The target is an accessory factor UbiK family protein.

Target sequence: MTSPTDTATPQVSIEEITELITEFEKYRERLMRETLDAAKKAKMSKKETMARLEPELAQIEAALTQLRAQLATLVPETAADAS

Starting minibinder: SLRRRREERETRRAIRAANALIAIMRTSPDATLVRLSFDVMMVLAAEIPDPRIRREVERRLEEAHAEGMVRLRRKAAATEEPPPQ

A model of the two together, with the target as the first chain:
Amino acid sequence: MTSPTDTATPQVSIEEITELITEFEKYRERLMRETLDAAKKAKMSKKETMARLEPELAQIEAALTQLRAQLATLVPETAADAS
Amino acid sequence: SLRRRREERETRRAIRAANALIAIMRTSPDATLVRLSFDVMMVLAAEIPDPRIRREVERRLEEAHAEGMVRLRRKAAATEEPPPQ
């Protein structure tokens, strides 16, 4: 039913999207760590700091969710490797 | 040399991530994903050591982002969104 010649769009490899997800996870961790460290030096409350950071974290989490969903469309339902 | 090998591996990794984002920005229906992914990936691309490769990767990302945003704006115009406050 499906024709391979009907899809002229560029394809992303599993390795490529996995690398992208990894870079976003590292960015999220760096953002969180640096913001909390700066708040500690400024003697700001952790609760207030997390509230200010939450919108940015939510946006990064939403992007990660979409990236992981795209990865799932590229990986067969049975795990890519039996290891 | 070991330094050159490490830089080459890091550059290839960054190129692979950029290629994935380029494909995503061209096809994704999610405008938020396109914007956030572009901003984050541009920060990461700026760390590419080779300035010729860095400029080319940045150019490709900017082009794909612009194309993706045009496509999404055209789809949004067909649905008319209320203006933000």

All structures here are computed rather than measured, as is every verdict on whether binding rises, falls or holds.

Trial 1 is S37A, in the binder's second helix. It seems from the prediction that this variant binds the target far more strongly than the starting design. With serine, the binder has no reliable placement on the target; with alanine it settles, and A37 rests against target F24. A small nonpolar side chain probably suits that aromatic ring better than a hydroxyl does, and alanine also favors helix formation. S37A becomes the template, the best design so far, on which further substitutions are made.

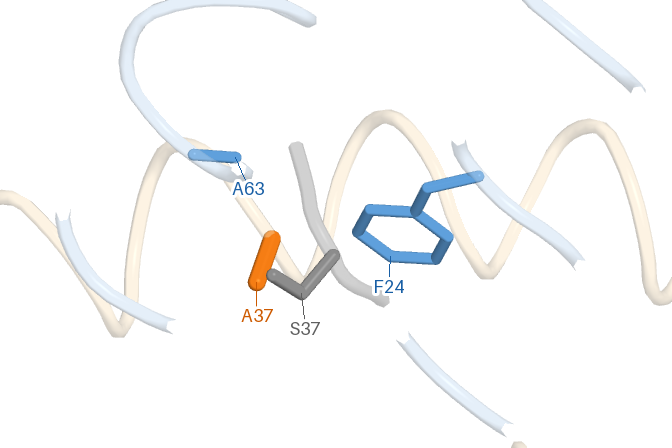
S37A near target F24 and A63, with the old side chain in gray, the new one in orange and target residues in blue. The close-ups each come from a single predicted structure, whose polar contacts are dashed; the text goes by what most predictions agree on, which may be fewer bonds.

Trial 2 is L33N, also in helix 2. This variant is expected to show much weaker binding than the template. L33 lies against target Q66 and L67, whereas the asparagine variant cannot be placed with confidence. The likely cause is that a shorter, polar amide cannot replace leucine's hydrophobic surface. L33 stays.

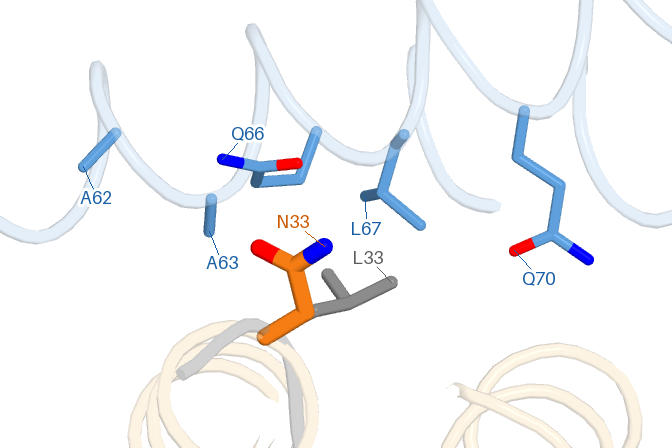
L33N laid onto the template's pose, near target A63, Q66 and L67.

If we introduce R13K in helix 1 for trial 3, what we see is far looser predicted binding. R13 sits near the like charge of target K26, and with lysine the complex has no dependable arrangement. Both side chains are positive, so the contacts do not explain a drop this large. The template keeps R13.

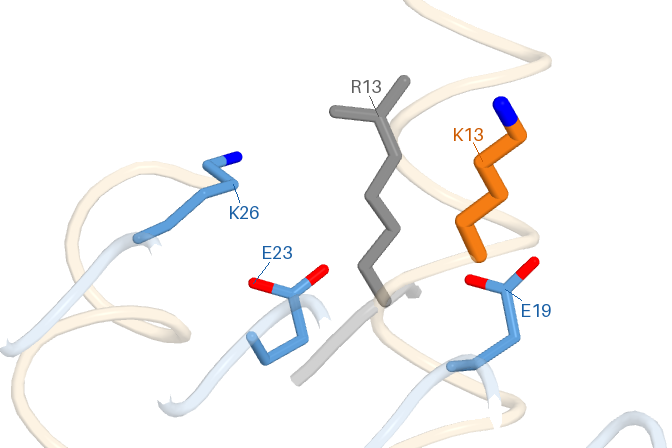
R13K with target E19, E23 and K26.

Trial 4 puts A20H into helix 1. In the model, this variant seems to bind far less strongly than the template. A20 nestles against target E16 and L20, and no convincing binding mode emerges with histidine. The site apparently has room for a methyl group but little more, so A20 is retained.

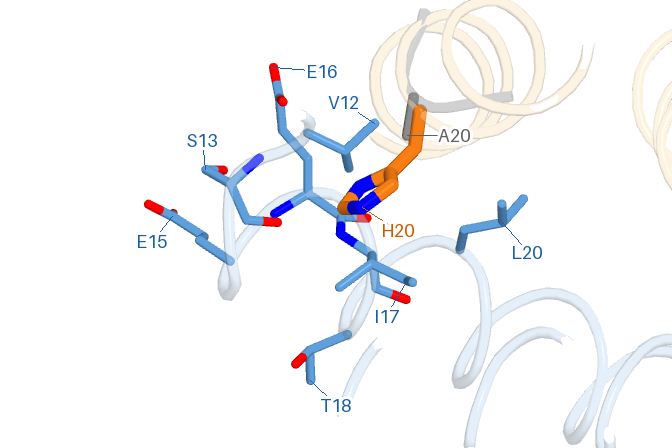
A20H laid onto the template's pose, near target V12, E16, I17 and L20.

Trial 5 is L21A, one position along. The variant is predicted to show much stronger binding than the template. Both side chains touch target L20, but the contacts along helix 1 rearrange. Binder R13 leaves the vicinity of target K26 to rest on E19, binder R16 shifts its packing from target E19 to E16, and binder A17 moves from target E23 to E19. Plausibly, the smaller residue lets the helix seat better and eases a charge repulsion. The template is now S37A+L21A.

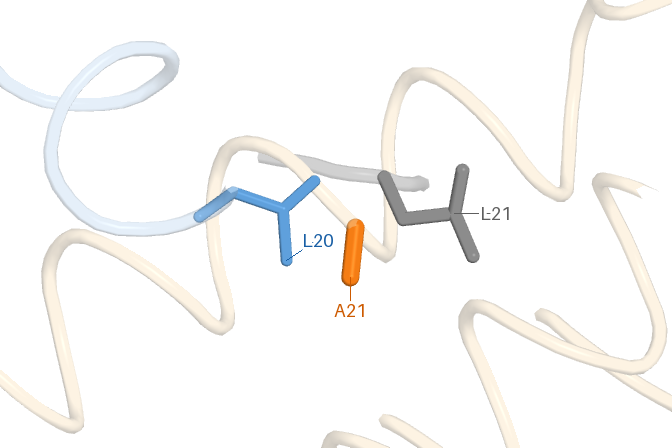
L21A beside target L20.

If we introduce A20R in trial 6, we get far looser computed binding. Alanine touches target E16 and L20, while arginine keeps only L20. The binder shifts, and its R35 loses a salt bridge to target E56. Although a positive charge might look attractive beside a glutamate, this result and A20H together suggest that size matters more here. A20 stays.

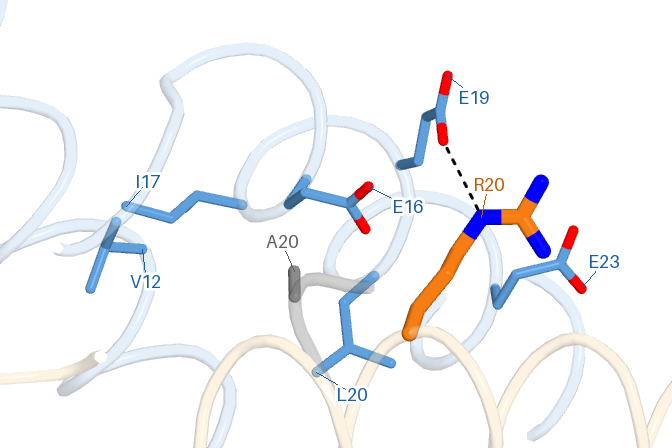
A20R among target E16, E19, L20 and E23.

Trial 7 is V40Y, in helix 2. This variant appears to bind far less strongly than the template in the prediction. Tyrosine meets the same target residues as valine: E23, F24 and Y27. However, helix 1 slips back toward its earlier contacts, with binder A17 on target E23 and binder R13 near target K26 again, though now salt-bridged to E23. The bulky ring may be levering the binder out of its better seating. V40 is kept.

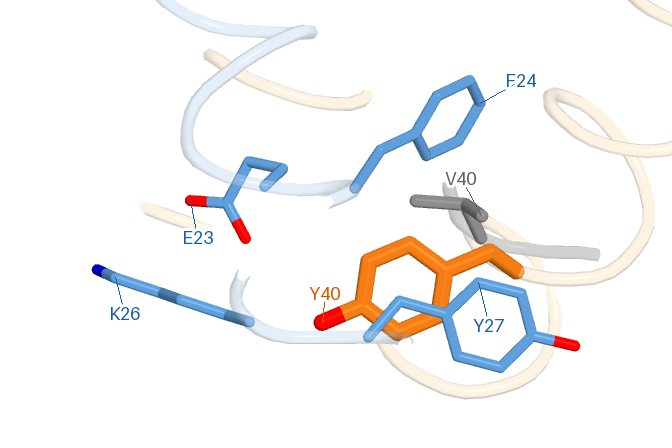
V40Y with target E23, F24, K26 and Y27.

Trial 8 applies R13K to the current template. Binding is expected to be on par with the template's. Lysine lies against target E19 just as arginine does, keeping a positive side chain by an acidic one. Compare this with trial 3: the same substitution can fare very differently in another background, here perhaps because L21A has reseated the helix. The template is unchanged.

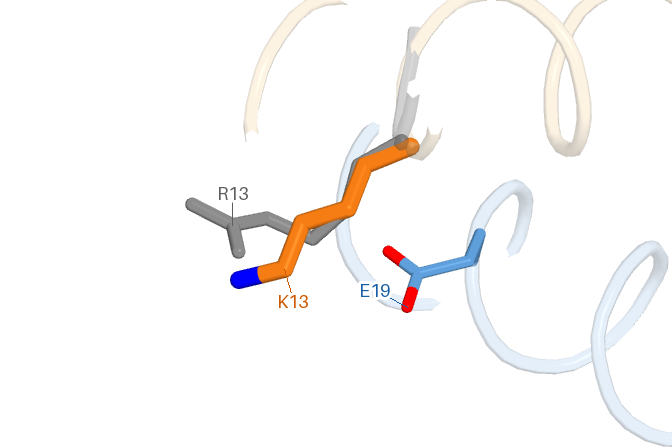
R13K beside target E19.

If we introduce T27S at the end of helix 1 for trial 9, predicted binding holds steady. Neither residue makes a lasting contact with the target. Elsewhere, binder A23 picks up target P10, and binder R35 loses its salt bridge to target E56, which suggests that this bridge is dispensable. T27S is not carried forward.

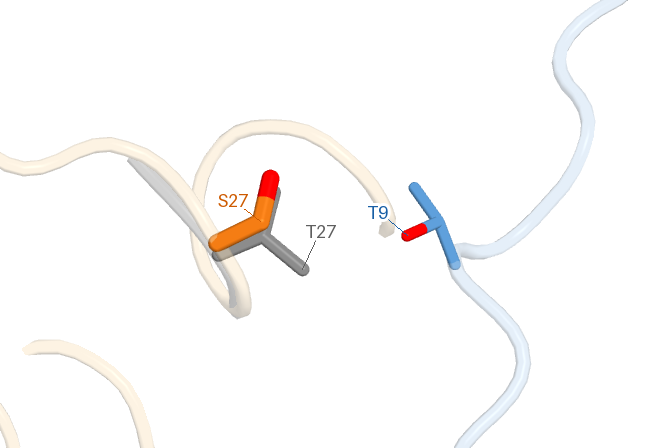
T27S with target T9.

Trial 10 is R13N. It seems that the modelled variant binds about as strongly as the template. Asparagine still touches target E19, although binder R16 loses its salt bridge to that glutamate. In this background, position 13 apparently needs neither a long side chain nor a positive charge. R13 remains.

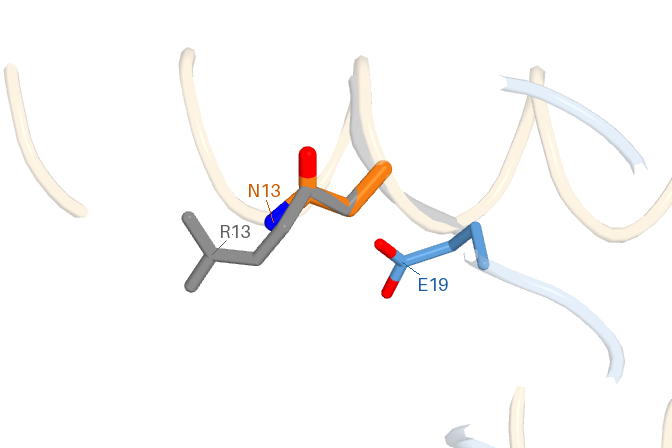
R13N beside target E19.

Trial 11 is R16Y, in helix 1. This variant is predicted to roughly match the template in binding. R16 lies across target E15 and E16 and forms salt bridges with E15 and E19. Tyrosine gives up those bridges but touches each of these glutamates, and the link from binder R35 to target E56 also drops out. Packing may make up for the lost charge pairing. The template keeps R16.

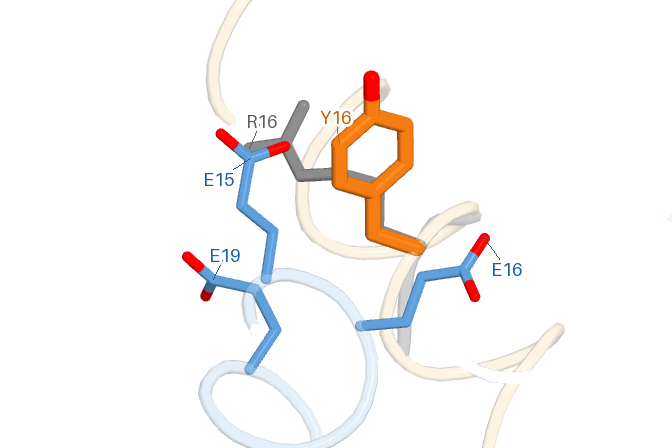
R16Y with target E15, E16 and E19.

If we introduce P29T in trial 12, what we see is steady computed binding. The position lies in the loop between the binder's helices, and neither proline nor threonine engages the target consistently. The loop does not appear to depend on proline's rigidity. The template stays as it is.

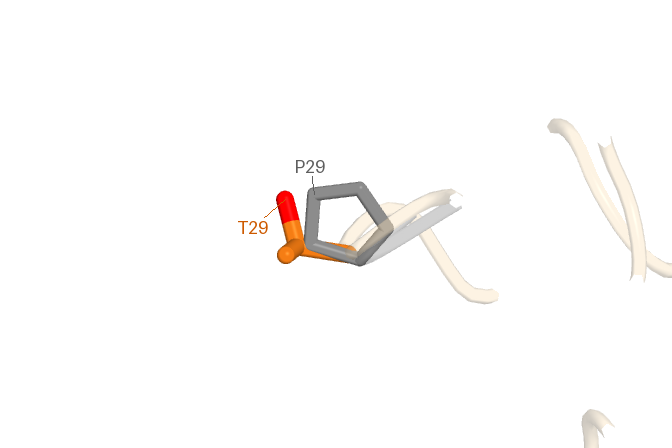
P29T, with no target residue close enough to be drawn.

Trial 13 is A17F, in helix 1. By prediction, the variant binds far less strongly than the template. A17 sits against target E19, and with phenylalanine the binder no longer finds a well-defined position. As at binder position 20, a large side chain probably keeps the helices from approaching closely. A17 is retained.

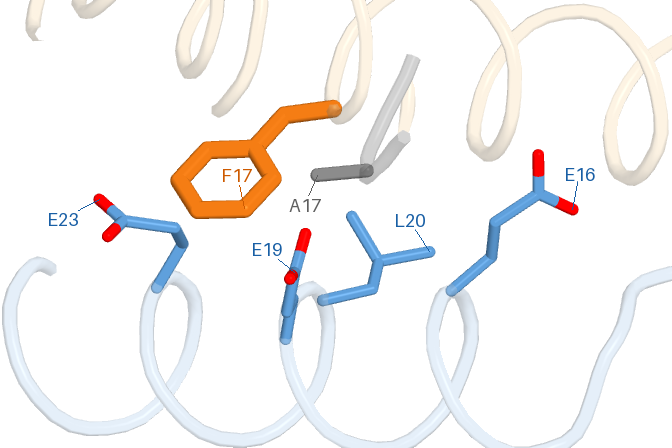
A17F among target E16, E19, L20 and E23.

Trial 14 is N19Q, in the same helix. We can expect binding on par with the template. N19 both touches and hydrogen-bonds to target E16; glutamine, longer by a methylene, keeps the contact but loses the bond. That hydrogen bond therefore seems to contribute little. N19 stays.

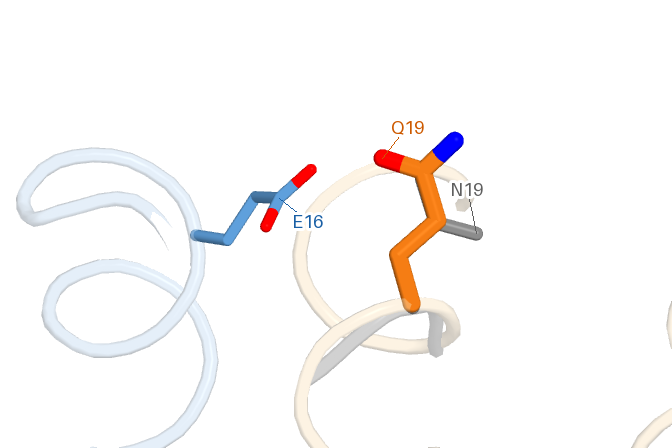
N19Q beside target E16.

If we introduce V43E in helix 2 for trial 15, modelled binding stays about level. Glutamate leans on target Y27 as valine does and adds a salt bridge to target R30, but binder E47 loses its own bridge to that arginine. One acidic partner seems simply to replace another, with no net gain. V43 is kept.

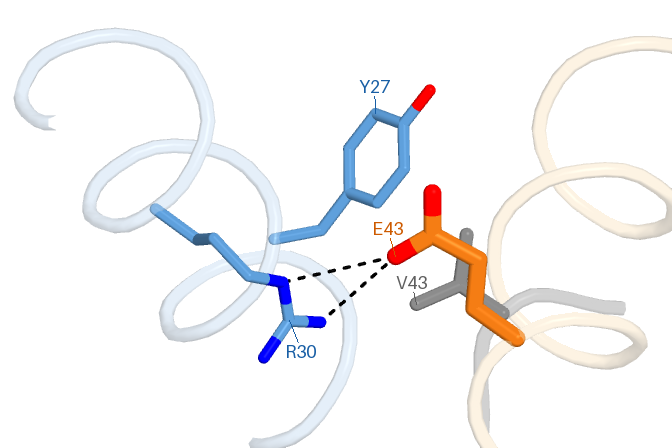
V43E with target Y27 and R30.

Trial 16 is L36Q, also in helix 2. It seems from the model that this variant binds much less strongly than the template. L36 fits against target F24, Q59 and I60, and glutamine loses I60. Nearby, binder T32 lets go of target Q59 and binder R35 of target E56, while binder R16 gains packing on target E19. A polar amide is probably a poor match for the hydrophobic patch formed by target F24 and I60. L36 remains.

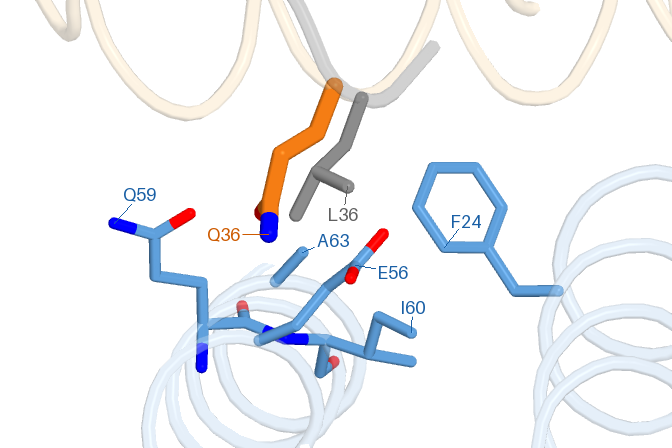
L36Q with target F24, E56, Q59 and I60.

Trial 17 is R16Q. The variant is expected to show binding comparable to the template's. Arginine's salt bridges to target E15 and E19 give way to a hydrogen bond with E15 and contact with E15, E16 and E19. Together with R16Y, this suggests that a neutral side chain covering the acidic patch serves about as well as a charged one. The substitution is not adopted.

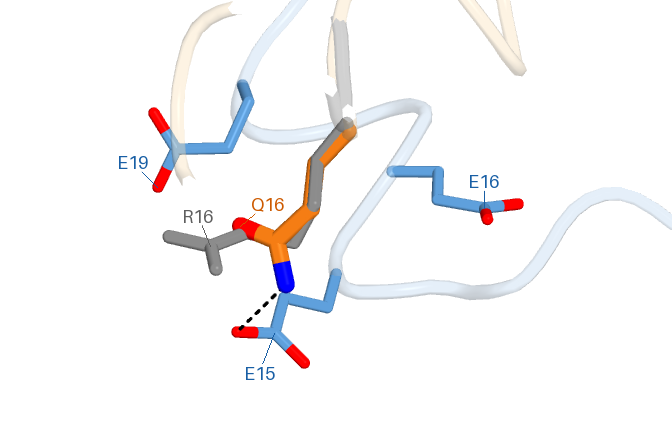
R16Q with target E15, E16 and E19.

The best-ranked design in the series is S37A+L21A, which has a confidently modelled interface and is predicted to bind far better than the start.

Its sequence: SLRRRREERETRRAIRAANAAIAIMRTSPDATLVRLAFDVMMVLAAEIPDPRIRREVERRLEEAHAEGMVRLRRKAAATEEPPPQ

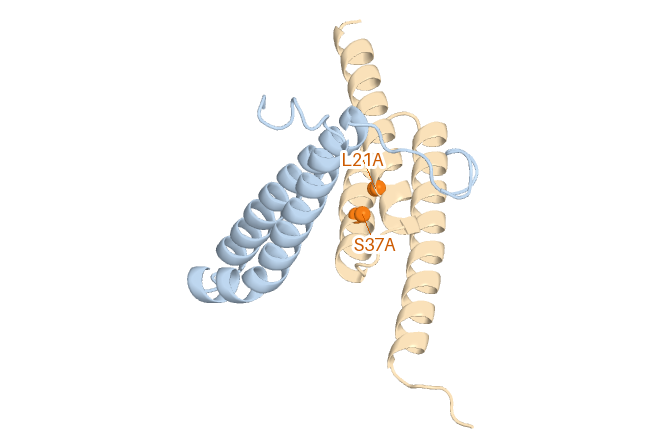
The whole complex, with the target in pale blue, the binder in pale orange and the S37A and L21A side chains as orange spheres.

What the predictions favor against this target is a nonpolar face on binder helix 2, centered on target F24. Binder L33 and L36 cover that ring, with L33 also reaching target A63 and Q66, and L36 reaching target Q59 and I60. Binder V40 fits against target E23, F24 and Y27. Keep these aliphatic, and prefer alanine to serine at binder position 37. Avoid polar amides at 33 and 36 and a bulky ring at 40.

On binder helix 1, the predictions favor small side chains where it meets target E16, E19 and L20. Alanine does far better than phenylalanine at binder position 17, histidine or arginine at 20, and leucine at 21, so avoid bulk along this stretch.

The edges of the interface are more forgiving. With both alanine substitutions in place, binder positions 13, 16, 19 and 43 accept the alternatives tried, as do 27 and 29, which make no steady contact. Several salt bridges and a hydrogen bond can be lost or exchanged with little predicted effect, so give priority to hydrophobic packing on helix 2 and a close, alanine-lined fit on helix 1.